# Designing a nanobody against EsiB

The target is the secretory immunoglobulin A-binding protein EsiB from an unclassified Arsenophonus, or possibly one domain of it. Its binding site is mostly helical, with a hydrophobic patch bordered by polar residues and by lysines in loops.

Target sequence: MSAAYKQETDAQNNLAVLYATGKGIKKNIFRAIMWFATAAKLNNTVAKENLTRLQTSLVVKPTDLKLSKKYD

Starting nanobody: EVQLVESGGGLVEAGGSLRLSCVASGLDFVDYNMAWFRQVPGQEREFVSHISFDGRKTYYADSVKGRFTISRDNAKNAMYLQMNELKPDDTAVYYCAAEDIFNTGPRRAENYDFWGQGTQVTVSS

Modelled complex:
């Protein structure tokens, strides 16, 4: 996997973190999951670990879990 | 507004024990890793201990390992530090701190978004 490809998936991971935390943009858990999953499918291991962390935190927050299941 | 409030500090003789508490409000506690830092006047804040959001990973500074135990109770929005075998060198203001679960540097004070006001621990010889 090329260095340019890894830079792109790192950017996807960083964008997902911003959506998950709401730091500098409006918090959006659905988009956070989508961007973490996209980077993880492209073999970004940090994104895979972050997706797991986010999913684990959602298990203890039923309200956020309901929002992540919503159709837009 | 996010507030972290420490308690349990005090004066104790060397070899004694104290239990610090930190109660959080204004945040969703399970979105945060939690840590204790300490500071002596004129020095930078020193990492003491860290506990992950789910309580499954803990880290300790070498100087406190085996003597201090960090824990959290997510139902109470609280974190604790059990300090045993206290030494005069443990004298400091102890701070509770919170960082988001995606940060990768648990020992780095600059990664923590929220801080308490601190509680004084004084260990006499």

Numbering runs sequentially along each chain and follows no antibody scheme. Replacements are always in the binder, within its three binding loops, CDR1 to CDR3. Every statement about binding comes from a prediction of the interface, so structures and outcomes alike are computed rather than measured.

1. The first mutant combines p.Asp54Glu, p.Asp100Ser and p.Phe102Met. Binder Asp54 grazes target Thr56, while binder Asp100 rests on target Thr21 and forms a salt bridge with target Lys23. In CDR3, Phe102 sits among target Val17, Ala20, Thr21, Phe36, Asn50 and Leu54. The mutant is predicted to bind more weakly than the start and has no reliable pose. Losing both a charge pair and an aromatic ring may be responsible.

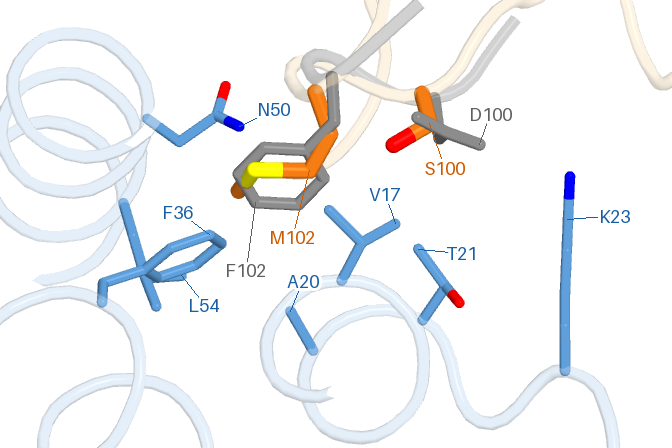
Binder p.Phe102Met and p.Asp100Ser near target Thr21, Lys23 and Phe36, with old side chains gray, new ones orange and target residues blue. Throughout, dashed lines are the polar contacts of just the one model drawn; only those that persist from model to model count as bonds in the text.

2. The same positions, facing target Thr56, Lys23 and the hydrophobic patch, receive p.Asp54Gly, p.Asp100Thr and p.Phe102Val. The modelled interface deteriorates, leaving the pose uncertain. Threonine cannot form a salt bridge, and valine probably fills less of the patch.

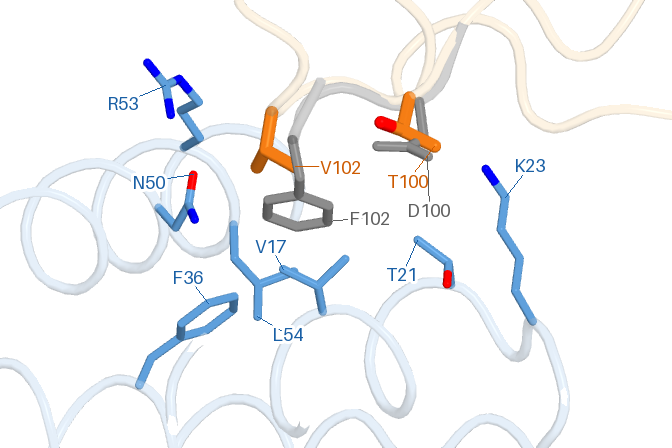
Binder p.Phe102Val and p.Asp100Thr, overlaid on the earlier pose, near target Thr21, Lys23 and Phe36.

3. Next, p.Phe53Tyr alters the CDR2 ring lying against target Arg53, Thr56 and Ser57, and p.Phe102Pro replaces the ring in the patch. This pair underperforms in silico. No dependable contacts emerge, but proline may both cover less surface and distort CDR3.

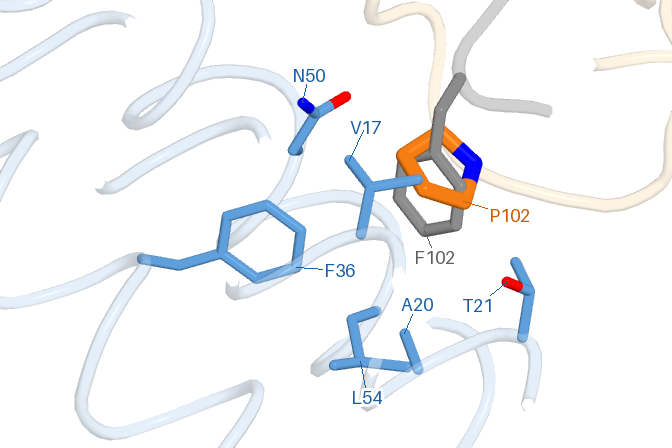
Binder p.Phe102Pro among target Val17, Phe36 and Leu54.

4. This mutant carries p.Val30Thr, p.Ser52Arg and p.Asp100Ile. In CDR1, Val30 touches target Val60 and Lys61; binder Ser52 has no steady partner, and binder Asp100 pairs with target Lys23. Binding is predicted to weaken, with no clear pose. Removing an acid while adding arginine may suit this lysine-rich site poorly.

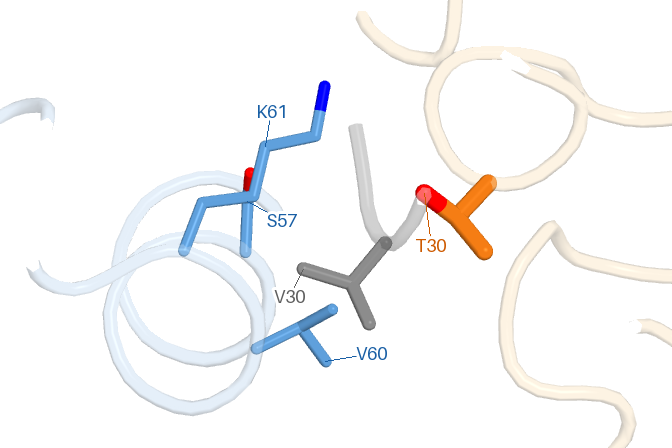
Binder p.Val30Thr beside target Ser57, Val60 and Lys61.

5. Here p.Asp28Thr and p.Asn111Asp accompany p.Val30Thr. Binder Asp28 pairs with target Lys61 but lies near the like charge of target Asp64; binder Asn111 makes no lasting contact. Predicted binding is about the same, so the start remains the best design so far. Of the new residues, only Thr30 holds a contact, with target Val60. Relief from repulsion might offset the lost salt bridge.

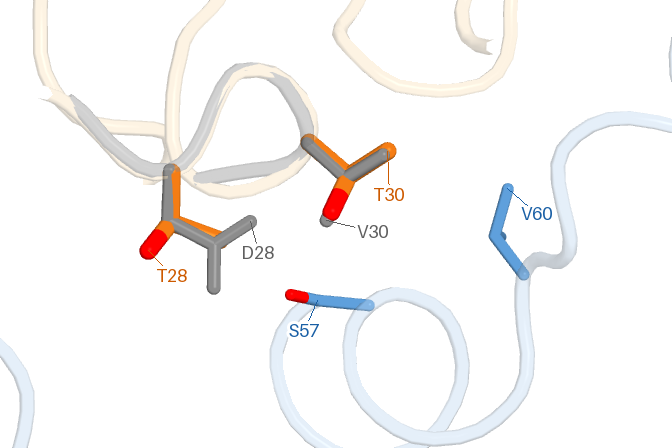
Binder p.Val30Thr and p.Asp28Thr with target Ser57 and Val60, the old binder overlaid on the new pose.

6. The replacements p.Val30Pro, p.Phe102Trp and p.Asn103Asp change, respectively, a neighbor of target Val60, the ring in the patch and a residue without steady contacts. The mutant is predicted to bind worse. Its placement is unresolved, though tryptophan may be too bulky for the space phenylalanine occupies.

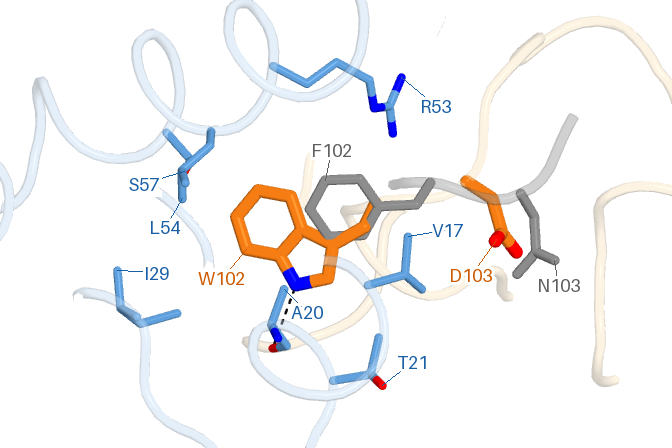
Binder p.Phe102Trp and p.Asn103Asp near target Val17, Thr21 and Leu54.

7. Both CDR3 aspartates that pair with target Lys23 change, through p.Asp100Tyr and p.Asp113Asn. This is predicted to weaken binding, and no trustworthy pose results. Neither new side chain is charged, which suggests that the lysine needs acidic partners.

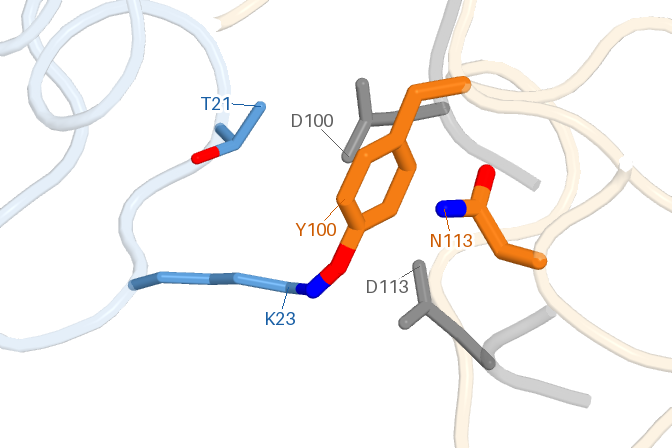
Binder p.Asp100Tyr and p.Asp113Asn beside target Thr21 and Lys23.

8. Now p.Val30Thr, beside target Val60 and Lys61, joins p.Thr104Gln and p.Pro106Tyr, at CDR3 positions lacking steady contacts. The mutant is predicted to bind more tightly and becomes the best design so far. Binder Thr30 stays against target Val60 and hydrogen-bonds to target Lys61, binder Gln104 brushes target Arg53, and binder Tyr106 finds no partner. Threonine's valine-like shape and added hydroxyl plausibly suit this partly polar edge, but no single replacement can be credited.

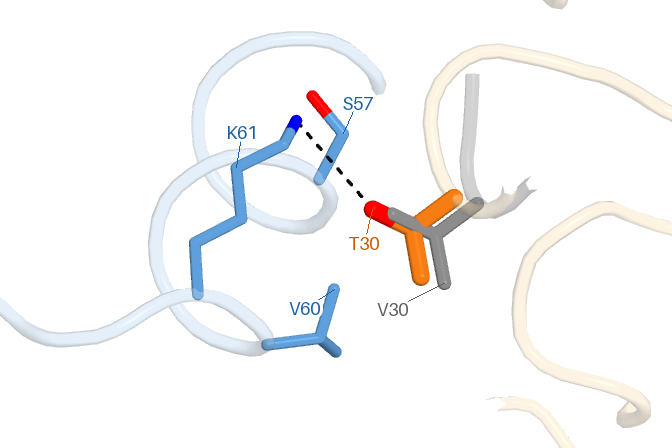
Binder p.Val30Thr with target Ser57, Val60 and Lys61.

9. Onto this new background go p.Ser52Asp, p.Phe53Leu and p.Gly105Leu. Of the old residues, only Phe53 engages the target, at Arg53, Thr56 and Ser57. The modelled interface deteriorates sharply, without a settled pose. The lost ring or altered loop shapes could contribute.

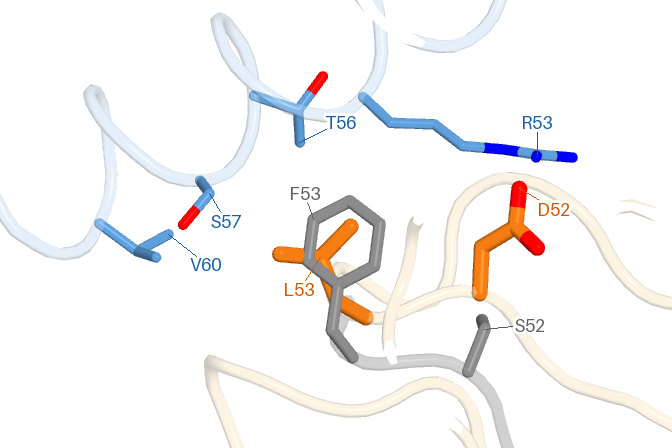
Binder p.Phe53Leu and p.Ser52Asp near target Arg53, Thr56 and Ser57.

10. Here p.Phe53Leu comes with p.Asp31Glu, which lengthens a CDR1 acid bridging target Lys27 and Lys61. In silico, the pair underperforms the best design so far. Binder Glu31 keeps only the bridge to target Lys27, and binder Leu53 touches target Thr56, Ser57 and Val60 but leaves Arg53. The backbone of binder Thr30 gains a hydrogen bond to target Ser57, while binder Asp28 comes away from target Lys61. The losses seem to outweigh the gains.

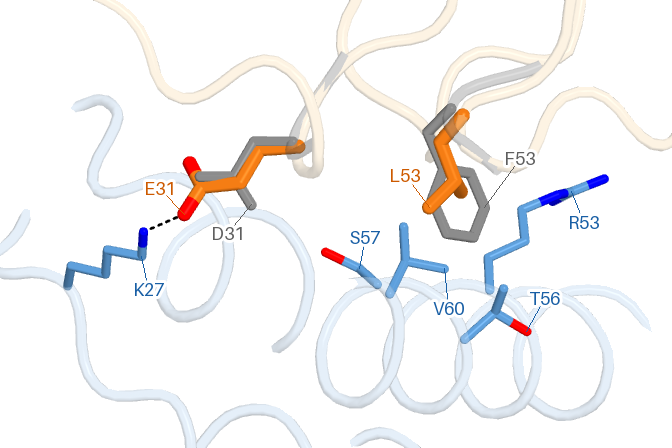
Binder p.Phe53Leu and p.Asp31Glu with target Lys27, Arg53 and Ser57, the old binder overlaid on the new pose.

11. The next mutant has p.Asp28Glu, p.Thr30Ser and p.Asn103Lys. Binder Asp28 and Thr30 both contact target Lys61, the threonine also meets target Val60, and binder Asn103 skims target Lys23. Predicted binding is weaker and the pose doubtful. Serine lacks threonine's methyl group for packing, and the new lysine may repel target Lys23.

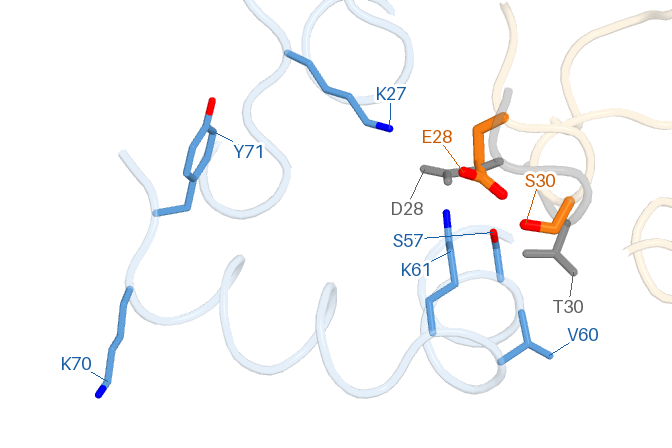
Binder p.Thr30Ser and p.Asp28Glu near target Lys27, Val60 and Lys61.

12. The ring against target Arg53 changes again through p.Phe53Leu, alongside p.Arg108Ser at a position with no stable contact. This mutant is predicted to bind far worse. It cannot be placed reliably, so contacts do not explain the size of the drop.

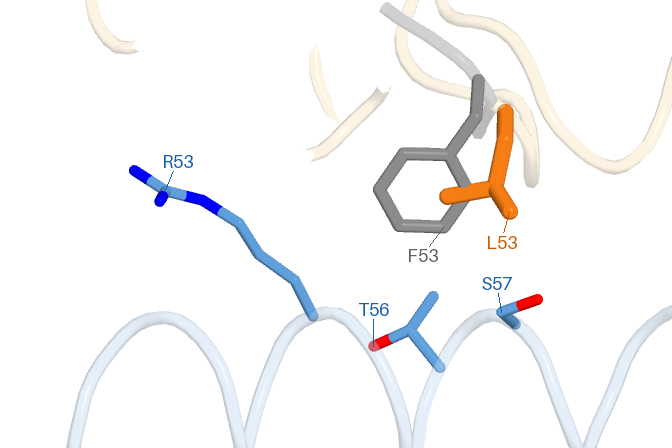
Binder p.Phe53Leu beside target Arg53, Thr56 and Ser57.

13. Together, p.Phe53Trp, p.Asp100Leu and p.Ile101Leu alter both binder residues resting on target Arg53 and an acid paired with target Lys23. They are predicted to weaken binding greatly. The geometry is uncertain, but a lost salt bridge and reshaped packing are plausible causes.

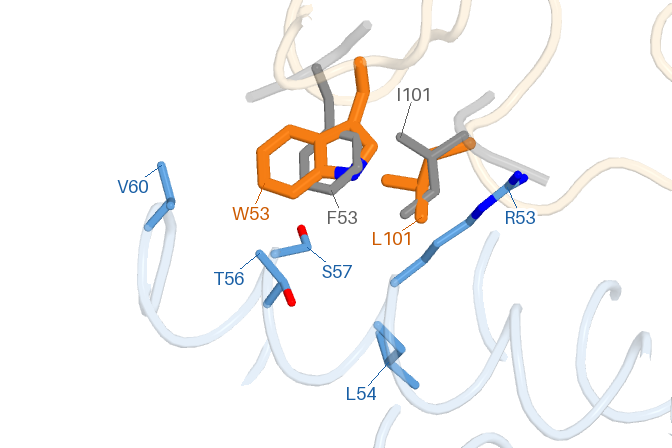
Binder p.Phe53Trp and p.Ile101Leu near target Arg53, Leu54 and Ser57.

14. With p.Thr30Ile, p.Ile101Asn and p.Phe102Leu, the changes fall opposite target Val60, target Arg53 and the hydrophobic patch. The mutant underperforms badly in silico and lacks a convincing pose. Asparagine may sacrifice nonpolar packing, and leucine, although hydrophobic, cannot reproduce a flat ring.

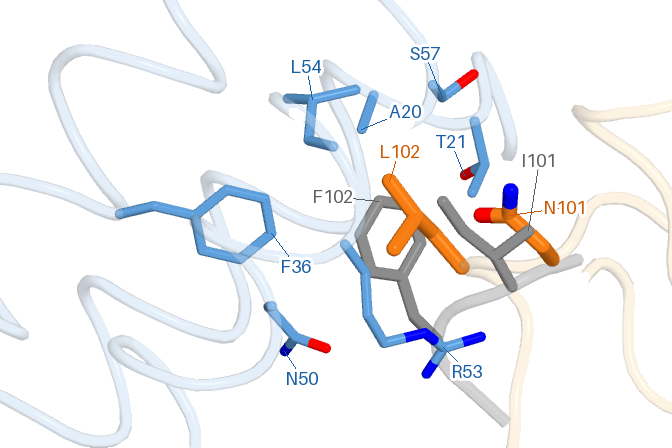
Binder p.Phe102Leu and p.Ile101Asn among target Phe36, Arg53 and Leu54.

15. This mutant pairs p.Asp28Thr, at a contact with target Lys61, and p.Phe53Leu, on the helix bearing target Arg53. It is predicted to bind much more weakly. No firm pose is available; trimming contacts in two loops at once may cost too much here.

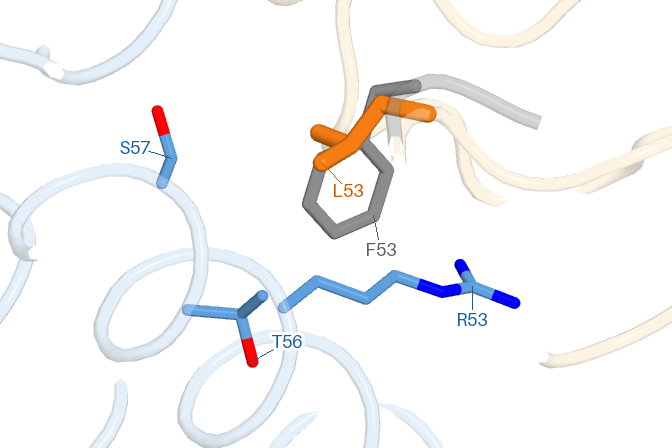
Binder p.Phe53Leu with target Arg53, Thr56 and Ser57.

16. Three aspartates change in p.Asp28Glu, p.Asp100Ser and p.Asp113Ser; the first touches target Lys61 and the others pair with target Lys23. The modelled interface deteriorates severely, and its arrangement is unclear. As in mutant 7, leaving target Lys23 without acidic partners is a likely cause.

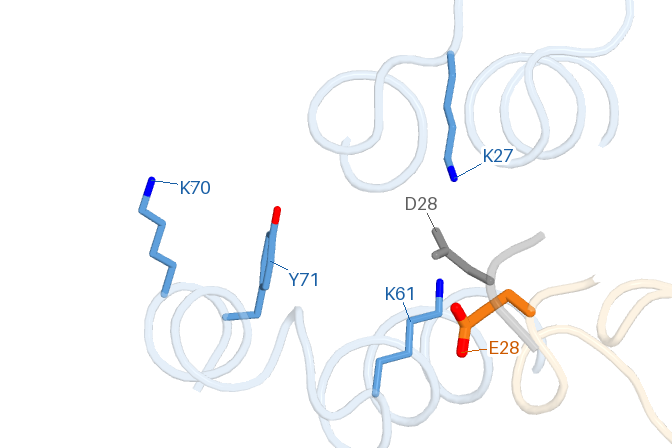
Binder p.Asp28Glu near target Lys27, Lys61, Lys70 and Tyr71.

17. Next come p.Asp31Glu, p.Glu99Ile and p.Arg108Ser. Binder Asp31 bridges target Lys27 and Lys61, while the two CDR3 residues have no steady target contact. The mutant outperforms the best design so far in silico, and all three replacements are kept. Binder Glu31 pairs only with target Lys27, and binder Ile99 and Ser108 gain no partners. The contacts do not explain the improvement; an effect on CDR3 shape is possible.

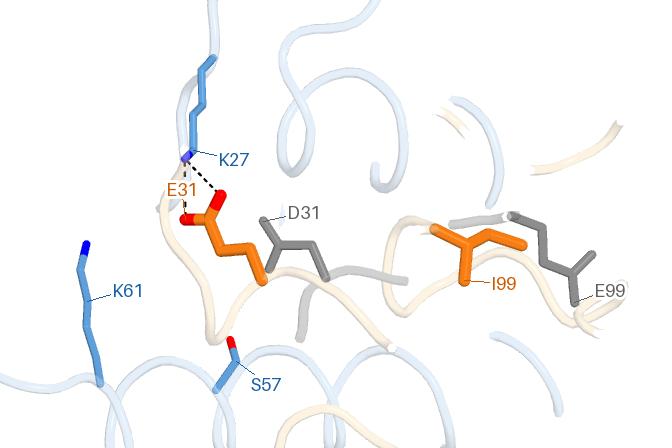
Binder p.Asp31Glu and p.Glu99Ile with target Lys27, Ser57 and Lys61.

18. The updated design receives p.Asp28Thr and p.Phe53Leu. Here binder Asp28 forms a salt bridge with target Lys61, and binder Phe53 covers target Arg53, Thr56, Ser57 and Val60. The pair is predicted to strengthen binding and is carried forward. Binder Thr28 only grazes target Lys61, binder Leu53 retains target Thr56 and Ser57, and binder Asp54 settles against target Thr56. Mutant 15 has identical replacements, so their effect appears to depend on the background, which may now let CDR2 sit differently.

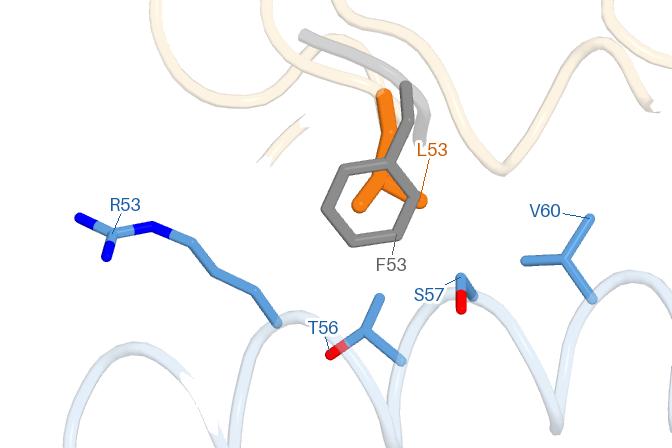
Binder p.Phe53Leu beside target Arg53, Thr56, Ser57 and Val60.

19. The replacements p.Asp54Ser, p.Ile101Val and p.Asp113Phe alter contacts with target Thr56, Arg53 and Lys23, respectively. Predicted binding is far worse than for the best design so far, with no credible pose. Two shortened side chains and a lost salt bridge could each contribute.

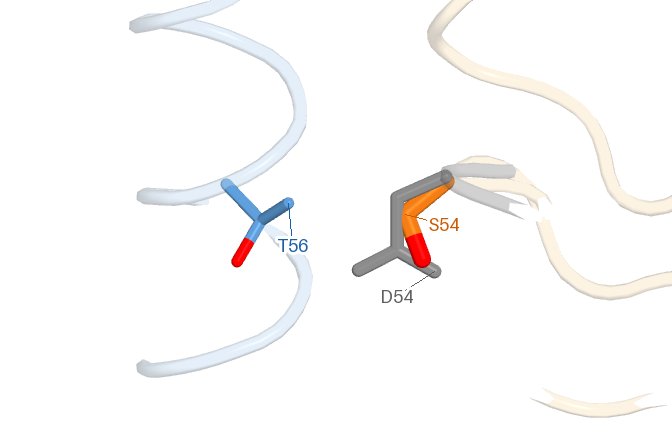
Binder p.Asp54Ser, overlaid on the earlier pose, beside target Thr56.

The best design overall is mutant 18, carrying p.Asp28Thr, p.Val30Thr, p.Asp31Glu, p.Phe53Leu, p.Glu99Ile, p.Thr104Gln, p.Pro106Tyr and p.Arg108Ser. It is predicted to bind far better than the start, with moderate confidence in the modelled interface.

Final nanobody: EVQLVESGGGLVEAGGSLRLSCVASGLTFTEYNMAWFRQVPGQEREFVSHISLDGRKTYYADSVKGRFTISRDNAKNAMYLQMNELKPDDTAVYYCAAIDIFNQGYRSAENYDFWGQGTQVTVSS

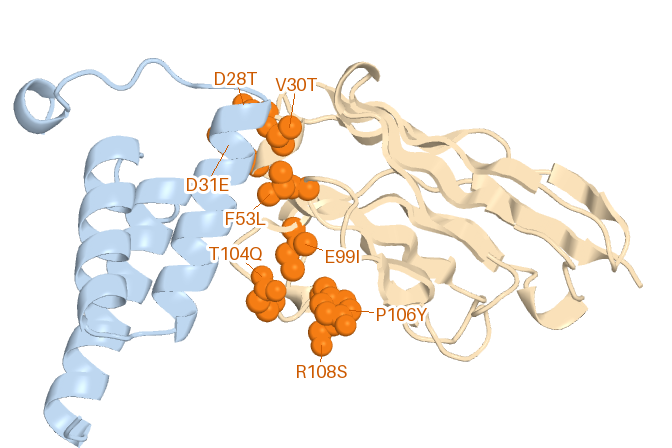
The final complex, with the target pale blue, the binder pale orange and side chains that differ from the start as orange spheres.

Against this target, the predictions favor a CDR3 with Phe102 in the hydrophobic patch, Ile101 against target Arg53, and the acids Asp100 and Asp113 paired with target Lys23. Every mutant altering these binder residues underperforms in silico, although none changes just one position. In the final model, binder Gln104 adds packing and a hydrogen bond to target Arg53.

Around that core, the predictions favor threonine at binder position 30 against target Val60, an acid at binder position 31 for target Lys27, and binder Leu53 and Asp54 along the helix bearing target Thr56. The leucine is favored only in the final combination, so such edge replacements need judging in context. The changes to avoid, by these predictions, are neutralizing the partners of target Lys23, replacing binder Ile101, and exchanging binder Phe102 for a smaller, more flexible or bulkier side chain.